The target is a P-II family nitrogen regulator from Acholeplasmataceae.

Target sequence: MKKANAQLIVVICNYDYVDDVMEVAKKVGARGGTIVHGRGTMTKETKKFFGITIQPEKGLLMILANQEQQEKIMKAINDEKGLTTEAHAISFCLPVEDYRGLNL

Starting minibinder sequence: SIKITIDVDKPGTKEAVLDLPDGATDTITVTHRKTPDNWLELTITVREEKDGVVWTWEFEPSIKLNN

A model of the two together, with the target as the first chain:
Amino acid sequence: MKKANAQLIVVICNYDYVDDVMEVAKKVGARGGTIVHGRGTMTKETKKFFGITIQPEKGLLMILANQEQQEKIMKAINDEKGLTTEAHAISFCLPVEDYRGLNL
Amino acid sequence: SIKITIDVDKPGTKEAVLDLPDGATDTITVTHRKTPDNWLELTITVREEKDGVVWTWEFEPSIKLNN
């Protein structure tokens, strides 16, 4: 029987705020995480616009946590850096099997 | 926040749609598989539509699962 005690928290936010989001997570117990940078691509336009288009940049954060930490971390990120803030952080979690060697 | 549930032993794709306060709509797509040497490989796509414009970000992170 598999042990599913770990959660992978994935956070997507505006790239300028990835360090701020990570600090929010650490304040409530995250040990750290991995940050991946993403540059946006316009794939459809139905209206013309003028001027220079600056490609928006997003960051993806991955934070490994146990179930109790996962709820606290996602709540803190949503409360402090969520969709009503400049960080525009959204988060979701994926279950991961709890193996020996996870030091959570 | 949203919740996307995967079964790491069954490769697959899941999608969630989120309407944002500024009128944008985000579609998050997560495709996953586990490799024979125990990596969880993900493709995560964010598609954002606002005011007739679509932006897409794609991330390909991977995580080593424990032995």

All structures and outcomes here are computed, not measured, and each effect comes from comparing predicted interfaces.

## Position 9

What does D9->R do to a binder loop where the aspartate sits near the like charge of target E97?

Predicted binding is essentially unchanged, so the starting design remains the baseline. R9 only grazes E97, which suggests that this repulsion costs little.

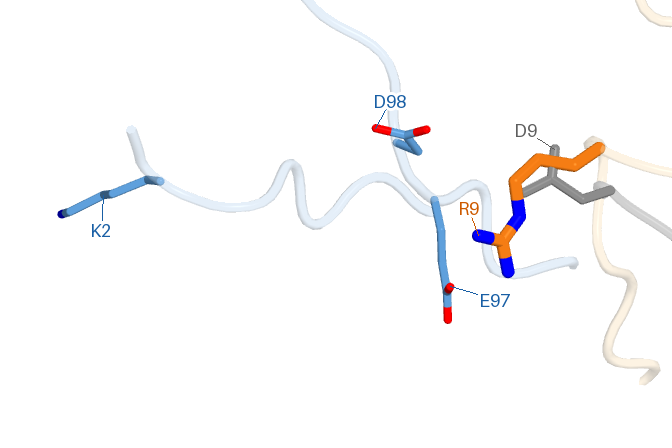
D9->R near target E97 and D98, with the old side chain gray, the new one orange and target residues blue. Here and below, any dashes link polar atoms that lie close in one sampled model; the discussion ignores those that don't recur across predictions.

## Position 59

Binder F59, in the fifth strand, lies across target V36, H37, G38, K58, G59 and L60. What follows from F59->Y?

Predicted binding is weaker, and F59 stays. The tyrosine loses target K58 and G59. With little side-chain cover from the glycines, this patch probably suits a plain ring better than one carrying a hydroxyl.

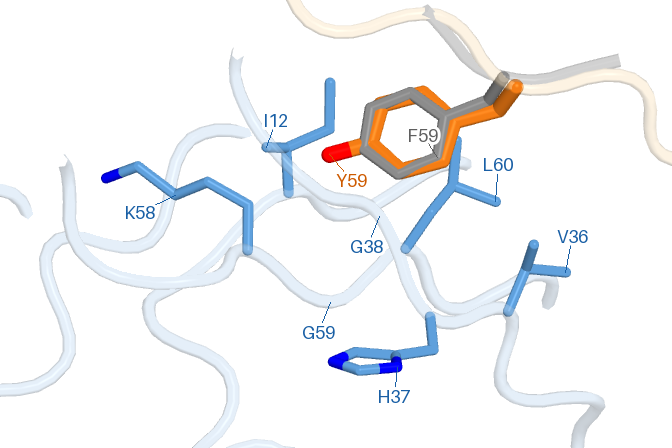
F59->Y beside target V36 to G38 and K58 to L60.

## Positions 54, 59 and 66

What if F59->Y comes with V54->S and N66->D? Binder V54 makes backbone hydrogen bonds with target T43 and K44, while N66 rests against target Y99 and G101.

This candidate is a poorer predicted binder and is dropped. The binder shifts: S54 bonds to target E45 instead, Y59 reaches target I12 and G40, and D66 makes only faint contact. F59->Y is unfavorable alone, so the other changes cannot be judged.

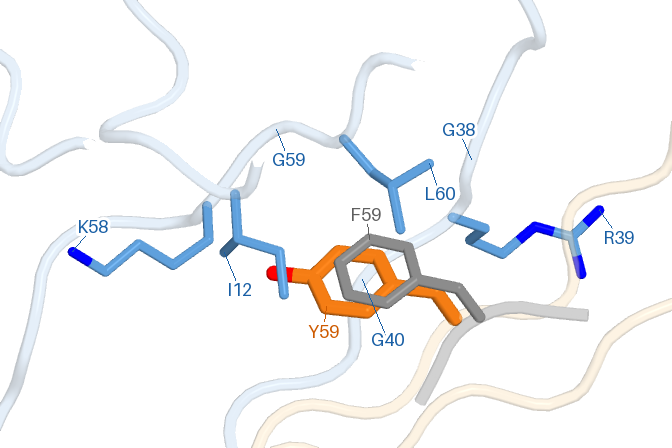
F59->Y among target I12, G40, K58 and L60.

## Position 42

How does L42->W fare in the fourth strand, where the leucine meets target L94?

It is predicted to destabilize the complex, so L42 stays. W42 still meets L94, but binder I6 loses that residue, and binder L18 and I28 lose target I90. The bulky ring may crowd its hydrophobic neighbors.

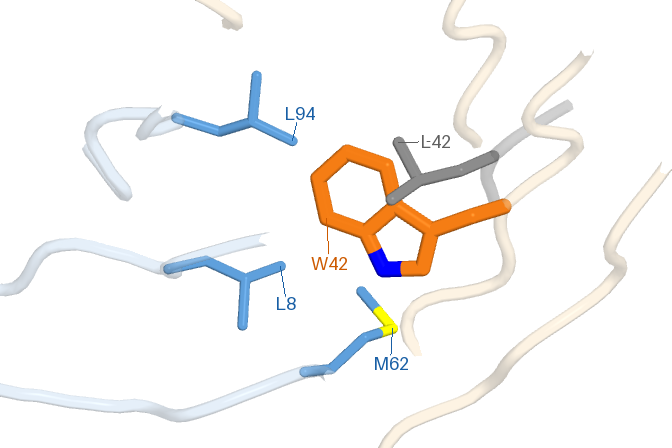
L42->W near target L8, M62 and L94.

## Positions 51, 59 and 67

What comes of D51->S, F59->A and N67->D? Besides the F59 patch, these binder positions have only light contacts, D51 with target K47 and N67 with target Y99.

Predicted binding is far weaker, and the baseline stands. The model cannot place the binder reliably. Losing the ring is the likeliest cause, though that change is not tested alone.

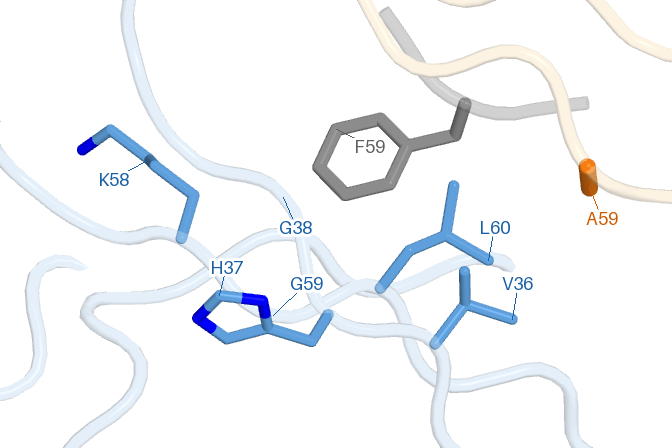
F59->A laid onto the earlier pose, beside target V36 to G38 and K58 to L60.

## Positions 26, 59 and 66

And D26->V, F59->S and N66->I together? Binder D26 skims target I90, while F59 and N66 hold the contacts already described.

The candidate is a much poorer predicted binder and is set aside. No trustworthy arrangement emerges. Serine, like alanine, probably leaves the F59 patch uncovered, though the other changes may contribute.

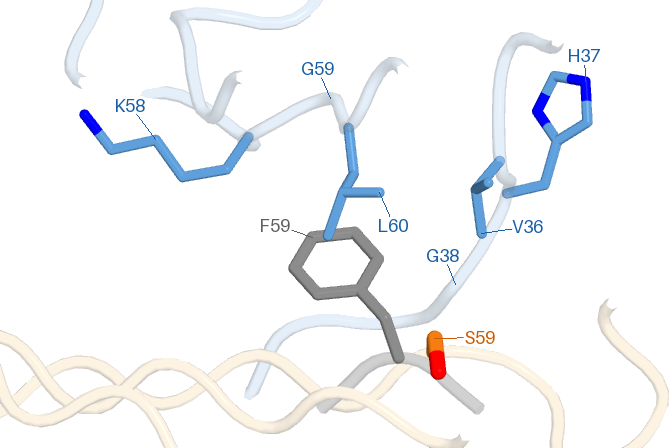
F59->S beside target V36 to G38 and K58 to L60.

## Positions 1, 18 and 57

What happens with S1->N, L18->V and W57->L? Binder S1 brushes target M74, L18 contacts target I90, and W57 lies against target R39, G40, P56 and K58, hydrogen bonding to the P56 backbone.

Predicted binding weakens, and none is kept. N1 settles against M74, but V18 has no consistent contact and L57 loses P56. Leucine lacks tryptophan's ring NH, so the missing hydrogen bond plausibly shares the blame with the shortened residue 18.

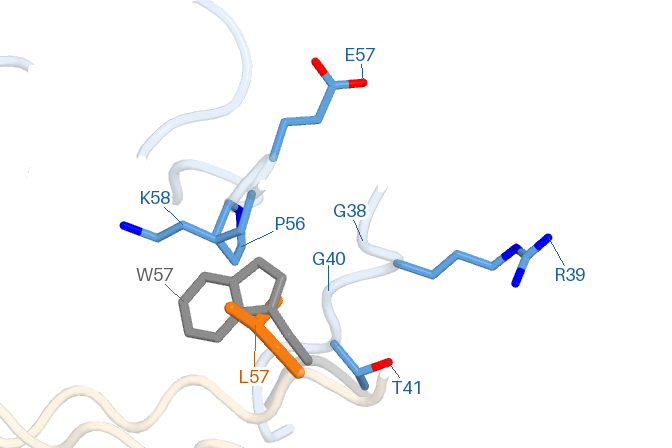
W57->L beside target R39, G40, P56 and K58.

## Position 54

What about V54->Q alone, where the binder's backbone pairs with target T43 and K44?

There is no appreciable change in predicted binding, and the baseline holds. Q54 preserves the pairing and adds hydrogen bonding to T43. The backbone seems to matter more here than the side chain.

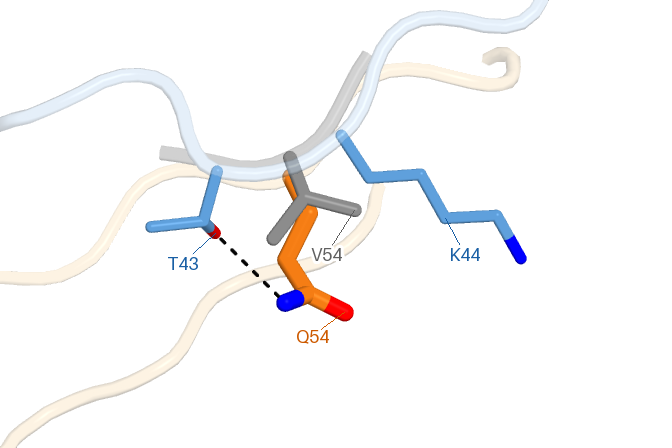
V54->Q beside target T43 and K44.

## Positions 2, 3 and 62

How do I2->M, K3->T and S62->A fare? In the binder's first strand, I2 makes a backbone hydrogen bond with target S91 and K3 contacts target C93. Binder S62 grazes target M62.

Predicted binding is stronger, and this candidate becomes the baseline. M2 lies against target F92, binder M2 and I4 both make backbone bonds with C93, and T3 keeps the side-chain contact there. A62 remains peripheral. Better strand pairing may explain the gain, but no single change can be credited.

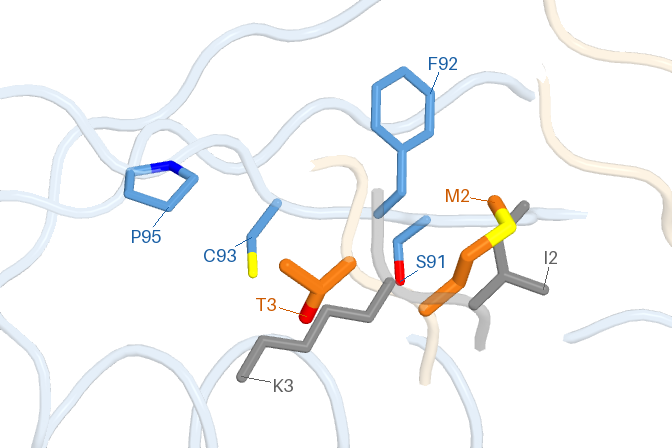
I2->M and K3->T along target S91, F92 and C93.

## Position 62

Binder A62, in the sixth strand, hardly reaches target M62. What does A62->Y do?

The change is predicted to destabilize the complex, so A62 stays. Tyrosine makes the same marginal contact, leaving the loss unexplained.

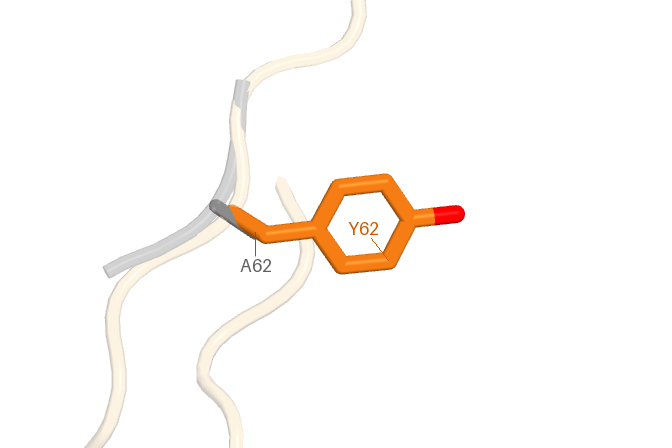
A62->Y, with no target residue close enough to be drawn.

## Positions 2, 21 and 55

What follows from M2->L, P21->D and W55->E? Binder M2 holds target F92 and C93, P21 skims target L83, and W55 spreads over target loop residues G40, T41, M42, T53, Q55 and P56.

Predicted binding is much weaker, and the baseline is retained. L2 and D21 keep their predecessors' contacts, but E55 only brushes T41 and P56. A smaller, charged side chain probably cannot replace the broad ring, although the changes are not separated.

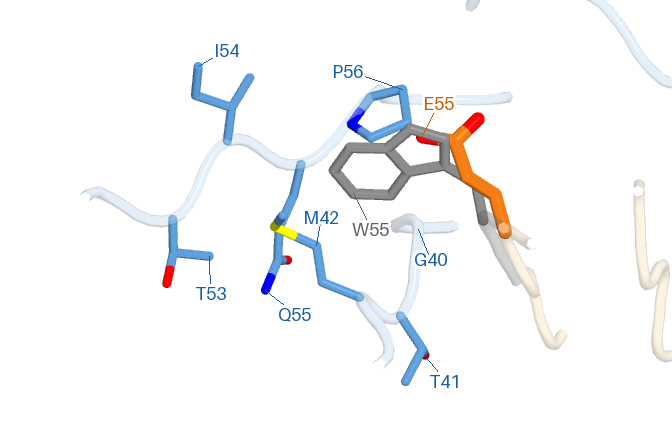
W55->E among target G40, T41, M42, T53, Q55 and P56.

## Position 65

Near the binder's end, L65 lightly touches target V96, E97 and Y99. How does L65->F compare?

It gives a poorer predicted binder and is not kept. F65 sits more firmly against V96, so the contacts offer no clear reason.

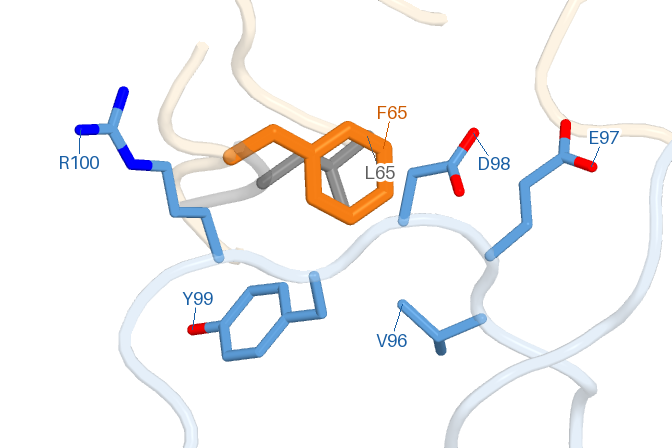
L65->F near target V96, E97 and Y99.

## Positions 8, 49 and 61

What do V8->I, E49->K and P61->A do together? Binder V8 grazes target P95, E49 has no lasting contact, and P61 rests on target M62.

They are predicted to destabilize the complex greatly, and all are dropped. I8 stays marginal, A61 keeps M62, and K49 even forms a salt bridge with target E45, though binder V54 loses side-chain contact with target K44. This hardly explains so large a loss; proline's rigidity may matter.

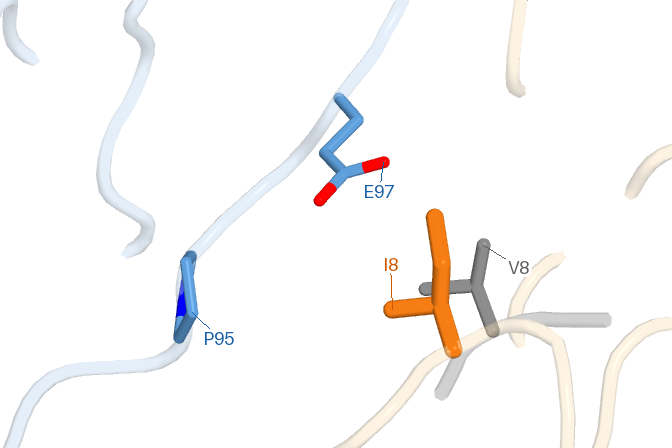
V8->I near target P95 and E97.

## Positions 21, 22 and 66

What of P21->I, D22->N and N66->V? These binder loop residues lightly touch target L83, H88 and D98 to R100, respectively.

Predicted binding is far weaker, leaving the baseline in place. The model finds no dependable placement. Such faint contacts do not account for that, and altered loop shape is only a possibility.

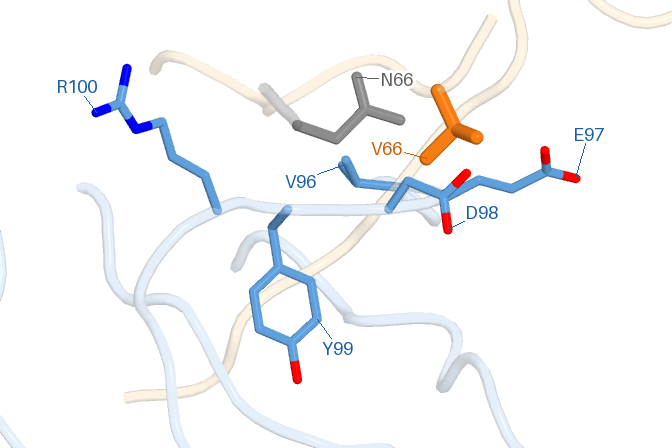
N66->V laid onto the earlier pose, near target V96 to R100.

## Position 22

What does D22->N do alone, at the binder's light contact with target H88?

Predicted binding is weaker, so D22 stays. N22 has no consistent partner, and binder V53 moves from target M42 to T46 and F50. The negative charge may help, and its removal could explain part of the previous result.

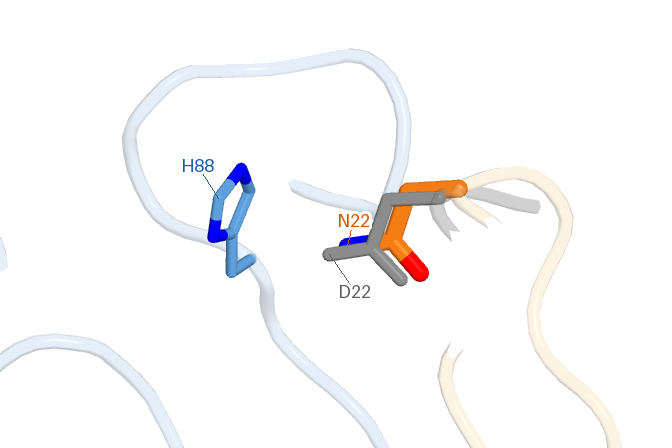
D22->N near target H88.

## Position 26

In the binder's third strand, D26 just reaches target I90. What is the effect of D26->Q?

The candidate is a poorer predicted binder and is discarded. Q26 skims I90 as before, while binder V53 loses target M42 and V54 loses its backbone bond with target T43. Why these contacts elsewhere respond is unclear.

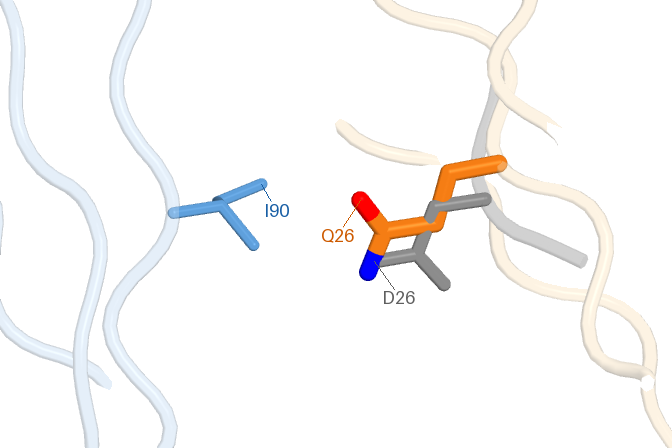
D26->Q near target I90.

## Position 5

Binder T5 sits in a loop, brushing target P95. What comes of T5->D?

It is predicted to stabilize the complex and joins the baseline. D5 still only brushes P95. Binder P61 gains target L60, while binder V46 and V54 lose side-chain contact with target I12 and K44, so the contacts do not explain the gain.

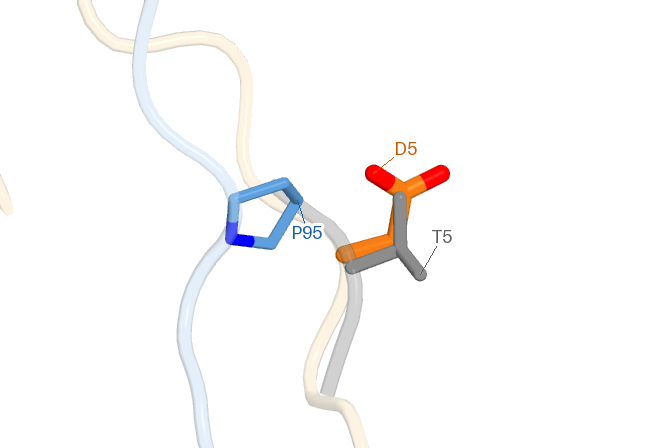
T5->D near target P95.

## The resulting design

The best design carries I2->M, K3->T, T5->D and S62->A. Its predicted binding is far stronger than the starting design's, and its interface is modelled with confidence.

Final sequence: SMTIDIDVDKPGTKEAVLDLPDGATDTITVTHRKTPDNWLELTITVREEKDGVVWTWEFEPAIKLNN

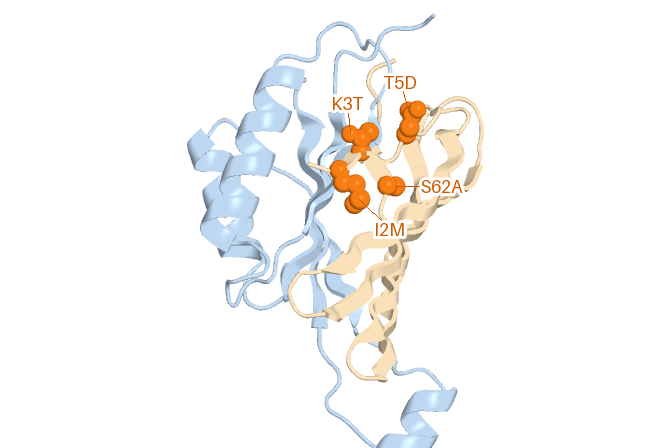
The final complex, with the target pale blue, the binder pale orange and changed side chains as orange spheres.

## What this target wants

The predictions favor a binder strand that pairs with the backbone of target T41 and T43 and presents aromatic side chains: W55 over the target's loops, W57 hydrogen bonded to target P56, and F59 across target V36 to G38 and K58 to L60. Phenylalanine is preferred to tyrosine there, while binder position 54 accepts valine or glutamine.

They also favor backbone pairing of binder M2 and I4 with target C93, and aliphatic side chains at binder positions 4, 6, 28, 30, 42 and 44 covering target F92 and L94. Aspartate is the preferred residue among those tried at binder positions 5, 22 and 26, despite little direct contact.

The predictions disfavor large rings at binder positions 42, 62 and 65, and every candidate that removes an aromatic ring at 55, 57 or 59 fares worse, though always with other changes present. An added hydrogen bond or salt bridge does not by itself promise stronger predicted binding.